# Designing a minibinder against a Halorubrum dUTPase

The target is deoxyuridine 5'-triphosphate nucleotidohydrolase from Halorubrum.

Target sequence: MFESGESVAAVLEAAGATLEPEQRQPNGVDLTVGAVFRQTERGRIGRDGKRVGDRSAIDPDDGAYRLDAGTYVVRYGEPVGIPEDHVGFVLPRSTLLRNSCTLDTAVWDAGYEGVGEGRLDVGHPIDVEPGARIAQLVLARADHDGTYDGDYQSEGL

Starting binder sequence: SEEEERERARRIAEALYAQILEGTPNMRLSKFARNAIALMKKAIEEGEYRRFFAYAEVFLDELANQ

Predicted starting complex, target first:
Amino acid sequence: MFESGESVAAVLEAAGATLEPEQRQPNGVDLTVGAVFRQTERGRIGRDGKRVGDRSAIDPDDGAYRLDAGTYVVRYGEPVGIPEDHVGFVLPRSTLLRNSCTLDTAVWDAGYEGVGEGRLDVGHPIDVEPGARIAQLVLARADHDGTYDGDYQSEGL
Amino acid sequence: SEEEERERARRIAEALYAQILEGTPNMRLSKFARNAIALMKKAIEEGEYRRFFAYAEVFLDELANQ
Repeated sequence: MFESGESVAAVLEAAGATLEPEQRQPNGVDLTVGAVFRQTERGRIGRDGKRVGDRSAIDPDDGAYRLDAGTYVVRYGEPVGIPEDHVGFVLPRSTLLRNSCTLDTAVWDAGYEGVGEGRLDVGHPIDVEPGARIAQLVLARADHDGTYDGDYQSEGL
Repeated sequence: SEEEERERARRIAEALYAQILEGTPNMRLSKFARNAIALMKKAIEEGEYRRFFAYAEVFLDELANQ
């Protein structure tokens, strides 16, 4: 069962987020753009270890990230803490999709705390302001085996 | 009526908040739980009782998992 927007908002605020009224949605909370990165170095995914390739931050130009077609990493503006018995999903807002962009985020497991990131795929040039709402977090109650203990725990806090 | 519902919500929220504070002295609370308490207090001060109950649920769920 998916949580109400007030429940999702309460979770984010308890994790330290400050939410604007328009971020509060009926069954979720809109997430904002905190930072945008471009990958600059090779990453590695091994059977026993992994490394995210280095990346560089893109600076806003005249108040907006001016993004050519390509793939980027977005760091959201809000910290999150996924409660026990829950799983988090982040989906792009329709405005992003309607502008030929998409956003992919991994499943957020119970117990995860951090500032999350997603893959932004820009299909046609777009301007995105820092703090613009680009995605929505929803929470579902779910049984789970264990809690998050991965490498990104507490990242960005 | 809406006014009656709001007044009842206020009384319940204030009573629950007092119970939470009274029942958790000397407990070692996570940052998440401490933040939830602060949000409960602010919600009462602002008259935002629906938010208060959401914060209280977050706190109680966190406490139950320790």

All structures and outcomes here come from prediction, with no affinity measured.

## The central helices and the binder's C-terminus

Problem: How does Glu57Tyr + Val58Met, in binder helix 3, compare with the starting template?

Solution: It scores far below, with no reliable pose. Glu57 formed a salt bridge with target Arg141, and Val58 lay against target Ala10 and Val11. Lost charge or added bulk could be responsible.

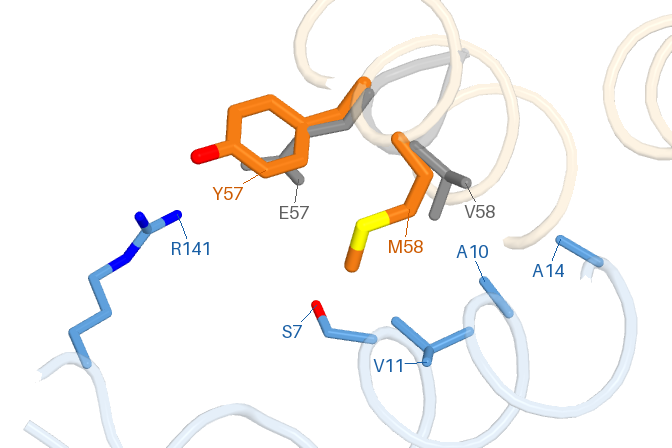
Glu57Tyr + Val58Met overlaid near target Ala10, Val11 and Arg141, with old side chains gray, new ones orange and target residues blue. Throughout, dashed lines are the polar contacts of just the one model drawn; the text follows the consensus of the predictions, so the two can differ.

Problem: What does Asn35Glu + Val58Phe + Asp61Glu do?

Solution: Computed binding drops sharply, and docking becomes uncertain. Asn35, in helix 2, hydrogen-bonded to the backbone of target Ala14, while Asp61 only grazed target Arg141. Glutamate lacks asparagine's donor group, and phenylalanine may crowd Val58's site.

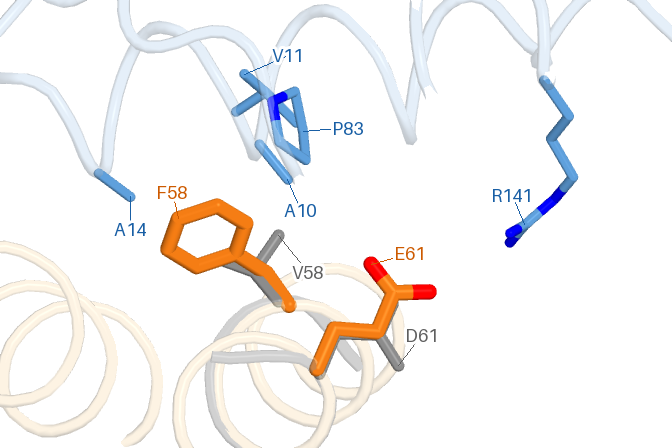
Val58Phe and Asp61Glu overlaid near target Ala10, Val11 and Arg141.

Problem: How does Phe32Thr + Asn35Met + Asp61Asn fare?

Solution: The modelled interface deteriorates badly, leaving no trustworthy placement. Phe32 covered target Ala14 and Ala15. Threonine offers less nonpolar surface, and methionine cannot supply Asn35's hydrogen bond.

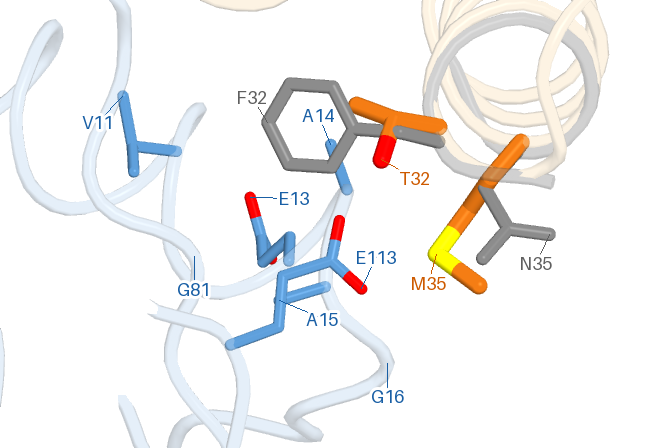
Phe32Thr and Asn35Met overlaid near target Ala14 and Ala15.

Problem: What follows from Ala36Leu + Asn65His?

Solution: Computed binding goes up, and this becomes the template. Leu36 reaches target Ala14, where alanine had no stable contact. Near the binder's C-terminus, His65 keeps asparagine's contact with target Glu84 and adds a hydrogen bond to Asp85. These gains may outweigh the contacts that binder Phe32, Leu39 and Val58 lose with target Ala15, Ala14 and Ala10, respectively.

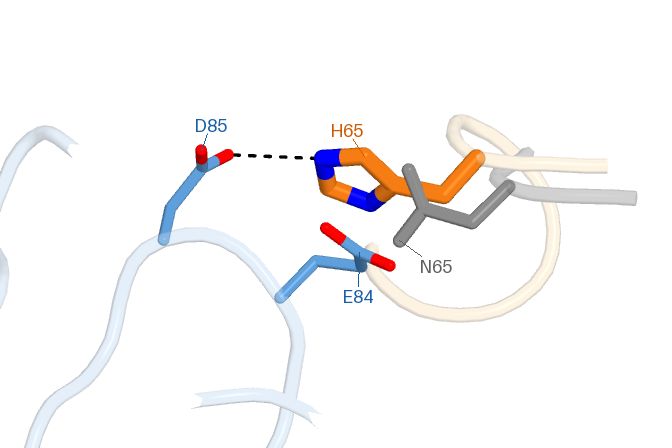
Asn65His beside target Glu84 and Asp85.

Problem: Does Asn35Leu + Val58Ile change the prediction?

Solution: Yes, it scores far below the template and cannot be placed reliably. Leucine removes the hydrogen bond to target Ala14, and even isoleucine may be too large against target Val11.

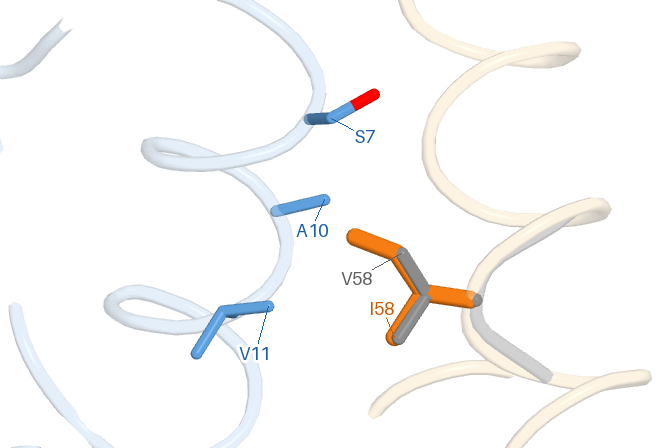
Val58Ile overlaid near target Ser7, Ala10 and Val11.

Problem: What about Asn35Phe + Asp61Trp?

Solution: The mutant is predicted to bind much more weakly, without a settled pose. In this template Asp61 forms a salt bridge with target Arg141. The aromatic rings can reproduce neither that pairing nor Asn35's bond.

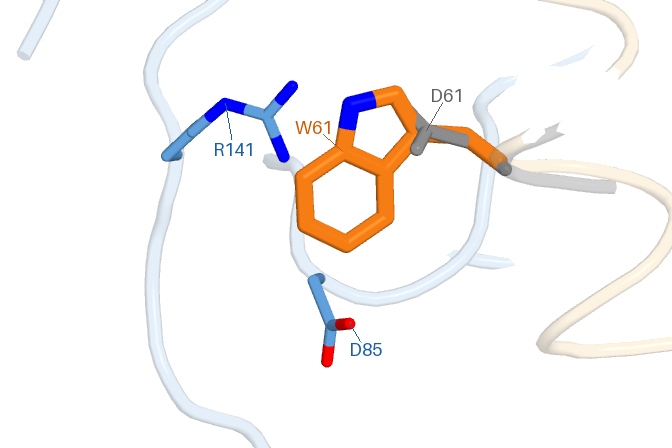
Asp61Trp overlaid near target Asp85 and Arg141.

## Around the target's N-terminal helix

Problem: How does Leu39Glu + Arg51Tyr + Tyr55Met compare?

Solution: It scores far below, and its position is unresolved. It removes Arg51's like-charge encounter with target Arg24, but also Tyr55's hydrogen bond to target Glu13. Replacing Leu39, which touched Glu13, with another acid may introduce repulsion.

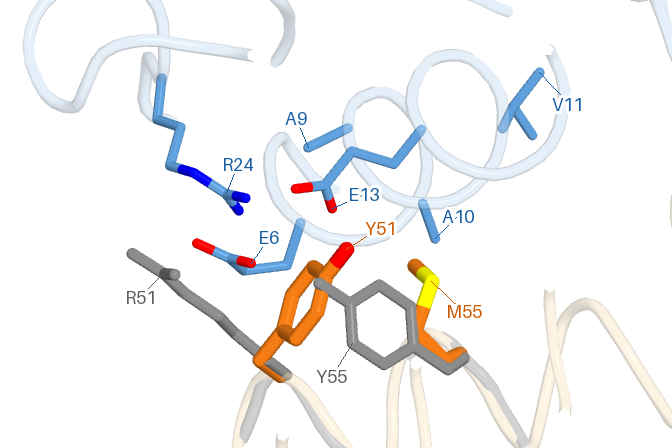
Tyr55Met and Arg51Tyr overlaid near target Ala10, Glu13 and Arg24.

Problem: What is the effect of Leu39Lys + Ala54Ser + His65Asp?

Solution: Computed binding falls steeply, with no dependable pose. Lysine might complement target Glu13, but Ala54, against target Glu6, turns polar, and aspartate replaces His65 beside acidic target Glu84 and Asp85. Repulsion there is plausible.

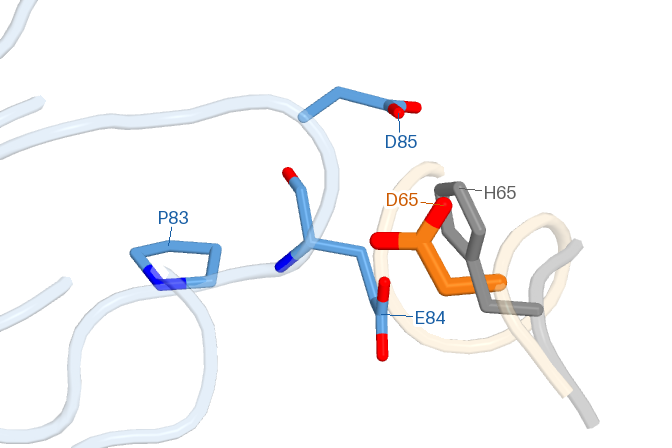
His65Asp overlaid near target Pro83, Glu84 and Asp85.

Problem: How does Leu36Met + Glu57Trp perform?

Solution: The modelled interface deteriorates greatly, and no convincing complex emerges. Leu36 rested on target Ala14, while Glu57 only brushed target Ser7 and Arg141. Flexible methionine or bulky tryptophan may fit poorly.

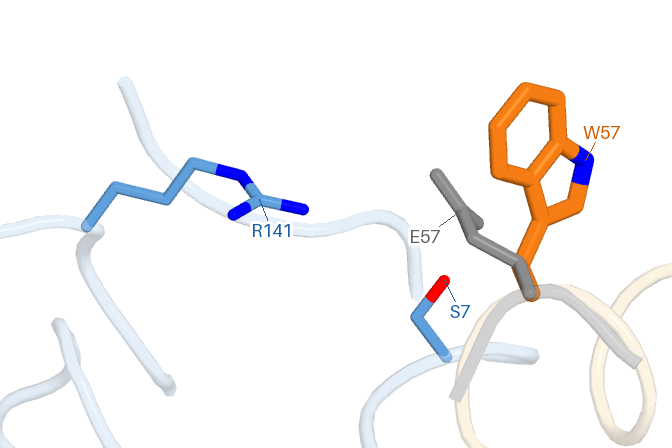
Glu57Trp overlaid near target Ser7 and Arg141.

Problem: What happens with Leu36Phe + Leu39Val + Tyr55Phe?

Solution: It scores far below the template, with uncertain docking. Phe55 lacks the hydroxyl for bonding to target Glu13, and Val39 shortens another contact with it. Phe36 may crowd target Ala14.

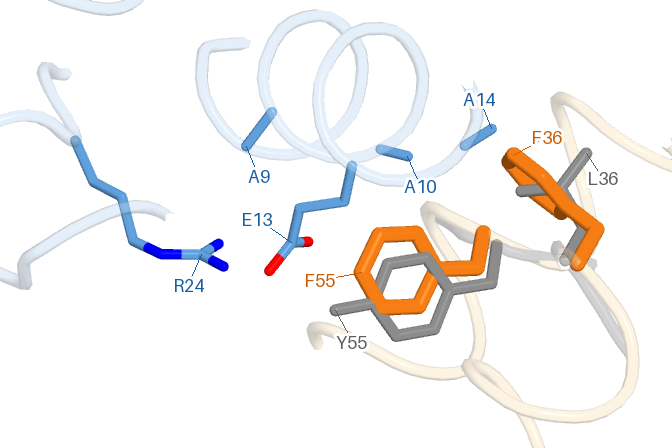
Tyr55Phe and Leu36Phe overlaid near target Ala10, Glu13 and Ala14.

Problem: Where does Asn35Asp + Glu57Gln land?

Solution: Far below the template, again without a credible pose. Glu57's contacts were marginal, so suspicion falls on Asp35, which keeps asparagine's shape but cannot donate a hydrogen bond to target Ala14.

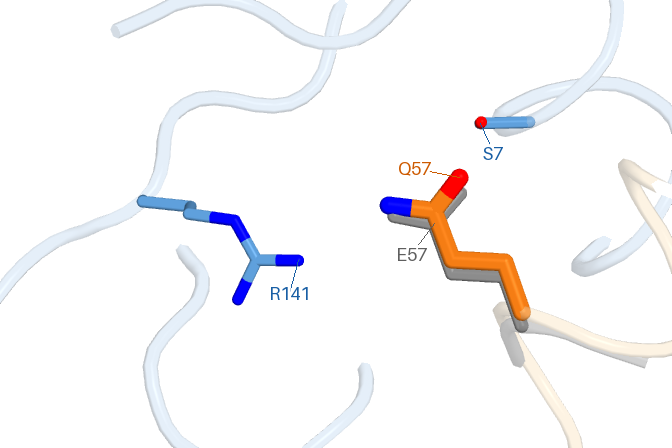
Glu57Gln overlaid near target Ser7 and Arg141.

Problem: What does Tyr55Ala + Glu62Gln do?

Solution: The modelled interface improves, and both mutations carry forward. Ala55 gives up tyrosine's contact with target Glu13 and only skims Ala10, so those interactions were dispensable here. Unlike Glu62, neutral Gln62 settles against target Pro83 and Glu84, hydrogen-bonding to the latter's backbone. Binder Phe32, Leu36 and Leu39 also gain contacts with target Val11, Ala10 and Ala14, respectively, suggesting that helix 2 seats more closely.

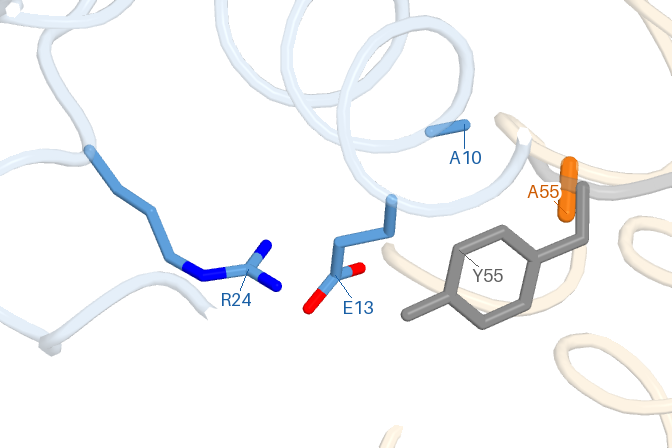
Tyr55Ala beside target Ala10, Glu13 and Arg24.

Problem: How does Ile12Glu + Leu39Val + Arg51Tyr fare?

Solution: It is predicted to bind more tightly and becomes the template. Position 12, in helix 1, stays off the interface, and Val39 keeps target Glu13 but loses Ala14. Where Arg51 met target Arg24 with a like charge, Tyr51 lies against target Glu6, Ala9, Ala10, Glu13 and Arg24. It hydrogen-bonds to Glu13 and the backbones of Ala9 and Ala10.

Both Tyr51 and Val39 appeared in poorly scoring mutants earlier, so context matters. Perhaps Ala55 now leaves room for the ring.

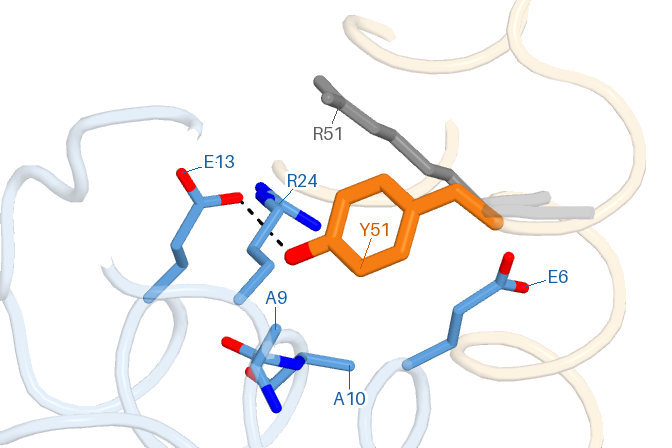
Arg51Tyr beside target Glu6, Ala9, Ala10, Glu13 and Arg24.

## Binder helix 3 and its surroundings

Problem: What follows from Glu48Asp + Arg50Lys?

Solution: Computed binding is essentially unchanged, so the template stays. Lys50 leans on target Glu6, which arginine only grazed. Asp48, in a loop, newly approaches the same acid, possibly offsetting any benefit.

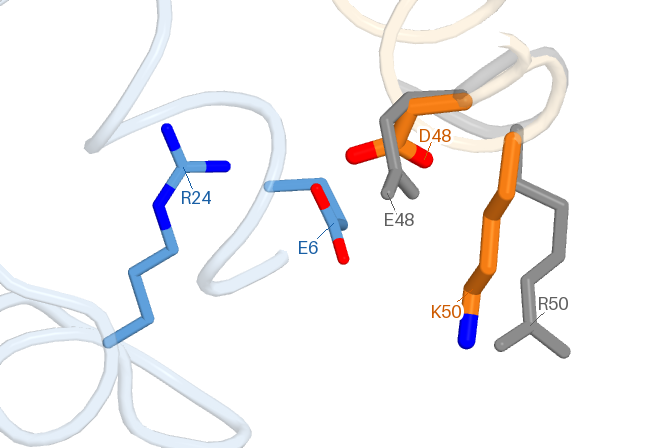
Arg50Lys and Glu48Asp near target Glu6 and Arg24.

Problem: And Ser1Gly + Arg50Lys?

Solution: It scores level with the template and is not kept. Position 1 makes no lasting target contact. Lys50 again touches target Glu6, now without Asp48, suggesting that this contact adds little.

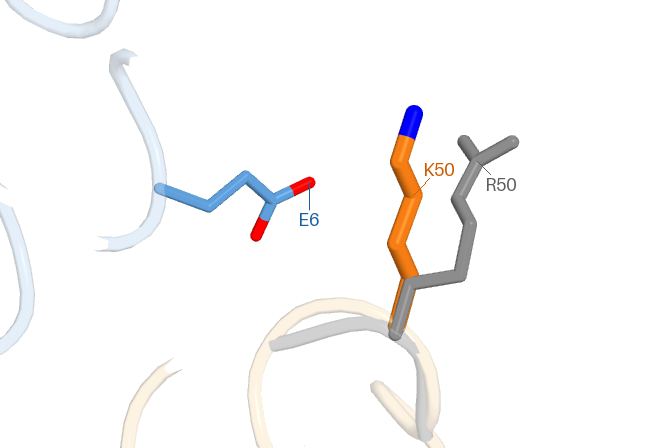
Arg50Lys beside target Glu6.

Problem: How does Ala54Leu + Gln62Thr compare?

Solution: Computed binding goes far down, and the pose becomes unreliable. Leucine may not fit where Ala54 met target Glu6, and threonine may be too short for Gln62's bond to the backbone of target Glu84.

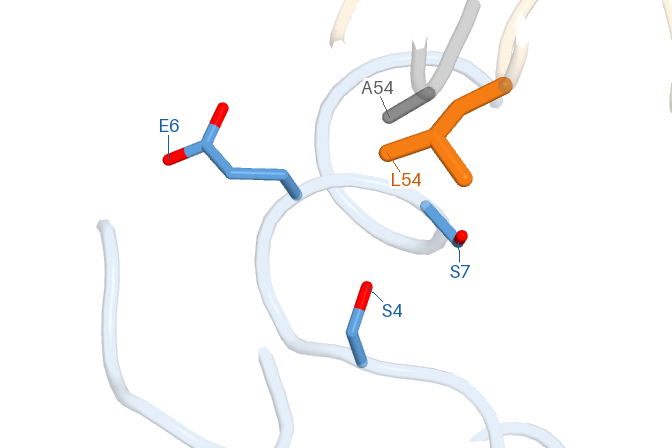
Ala54Leu overlaid near target Ser4, Glu6 and Ser7.

Problem: What is the effect of Ala33Leu + Glu48Asp?

Solution: It scores above the template and replaces it. Neither position touches the target consistently, before or after, so direct contacts do not explain the gain. Leu33 might alter the binder's internal packing.

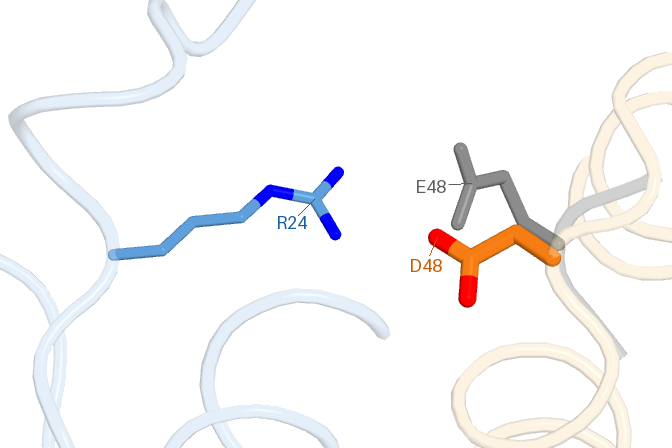
Glu48Asp near target Arg24.

Problem: What happens with Arg50Asn + Gln62Pro?

Solution: The modelled interface deteriorates markedly. Arg50 forms a salt bridge with target Glu6 in this template, whereas Asn50 hardly reaches it. Pro62 loses target Pro83 and Glu84, and binder His65 loses Glu84 and Asp85, although binder Leu63 gains Asp85. Proline may distort the end of helix 3.

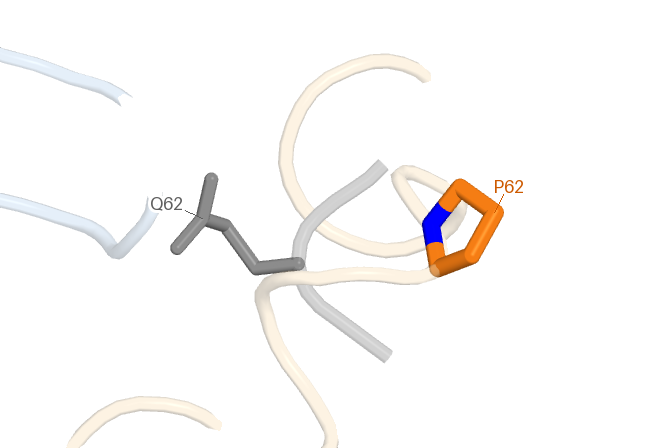
Gln62Pro, with the earlier binder overlaid on the mutant's pose.

Problem: How does Arg50Val + Ala54Val + Ala55His perform?

Solution: It is predicted to bind far more weakly, with no secure placement. The salt bridge to target Glu6 becomes impossible, and larger side chains replace the alanines facing target Glu6 and Ala10, possibly crowding the interface.

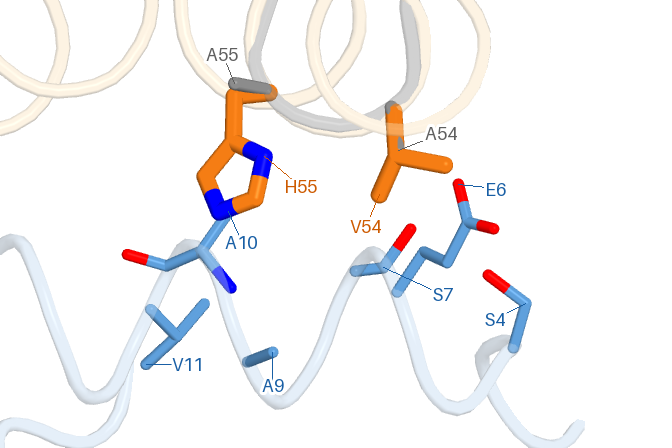
Ala54Val and Ala55His overlaid near target Glu6, Ser7 and Ala10.

## The whole interface

The best design is the template established by Ala33Leu + Glu48Asp. It scores far above the start, with a confidently predicted interface, and also carries Ile12Glu + Ala36Leu + Leu39Val + Arg51Tyr + Tyr55Ala + Glu62Gln + Asn65His.

Final binder sequence: SEEEERERARREAEALYAQILEGTPNMRLSKFLRNLIAVMKKAIEEGDYRYFFAAAEVFLDQLAHQ

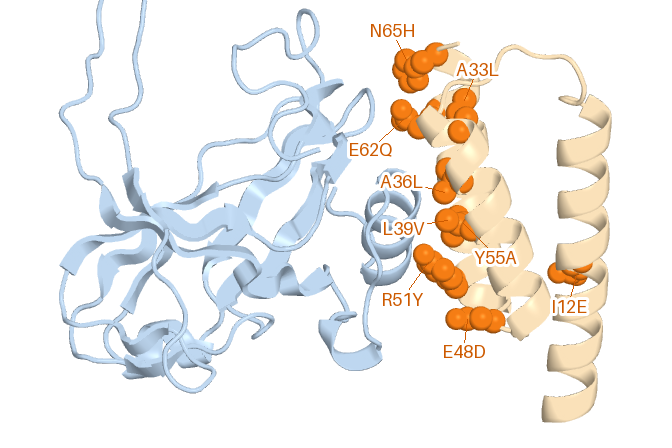
The final complex, with the target pale blue, the binder pale orange and side chains that differ from the start as orange spheres.

Because mutations came in groups, individual preferences are inferences. Along the target's N-terminal helix, the predictions favor nonpolar binder residues: Phe32 on Val11 and Ala14, Leu36 on Ala10 and Ala14, Val39 on Glu13, and Val58 on Ser7 and Val11. Binder Asn35 supplies a hydrogen bond to the backbone of target Ala14. Binder Tyr51 combines broad packing with hydrogen bonds, supported by small alanines at 54 and 55.

Around this patch, they favor a positive side chain at binder position 50 for target Glu6, and binder Asp61 for target Arg141. Binder Gln62 and His65 provide polar partners for the target loop from Pro83 to Asp85.

The predictions argue against replacing binder Asn35, enlarging Ala54 or Val58, placing acids at 39 or 65 beside target acids, and putting proline at 62.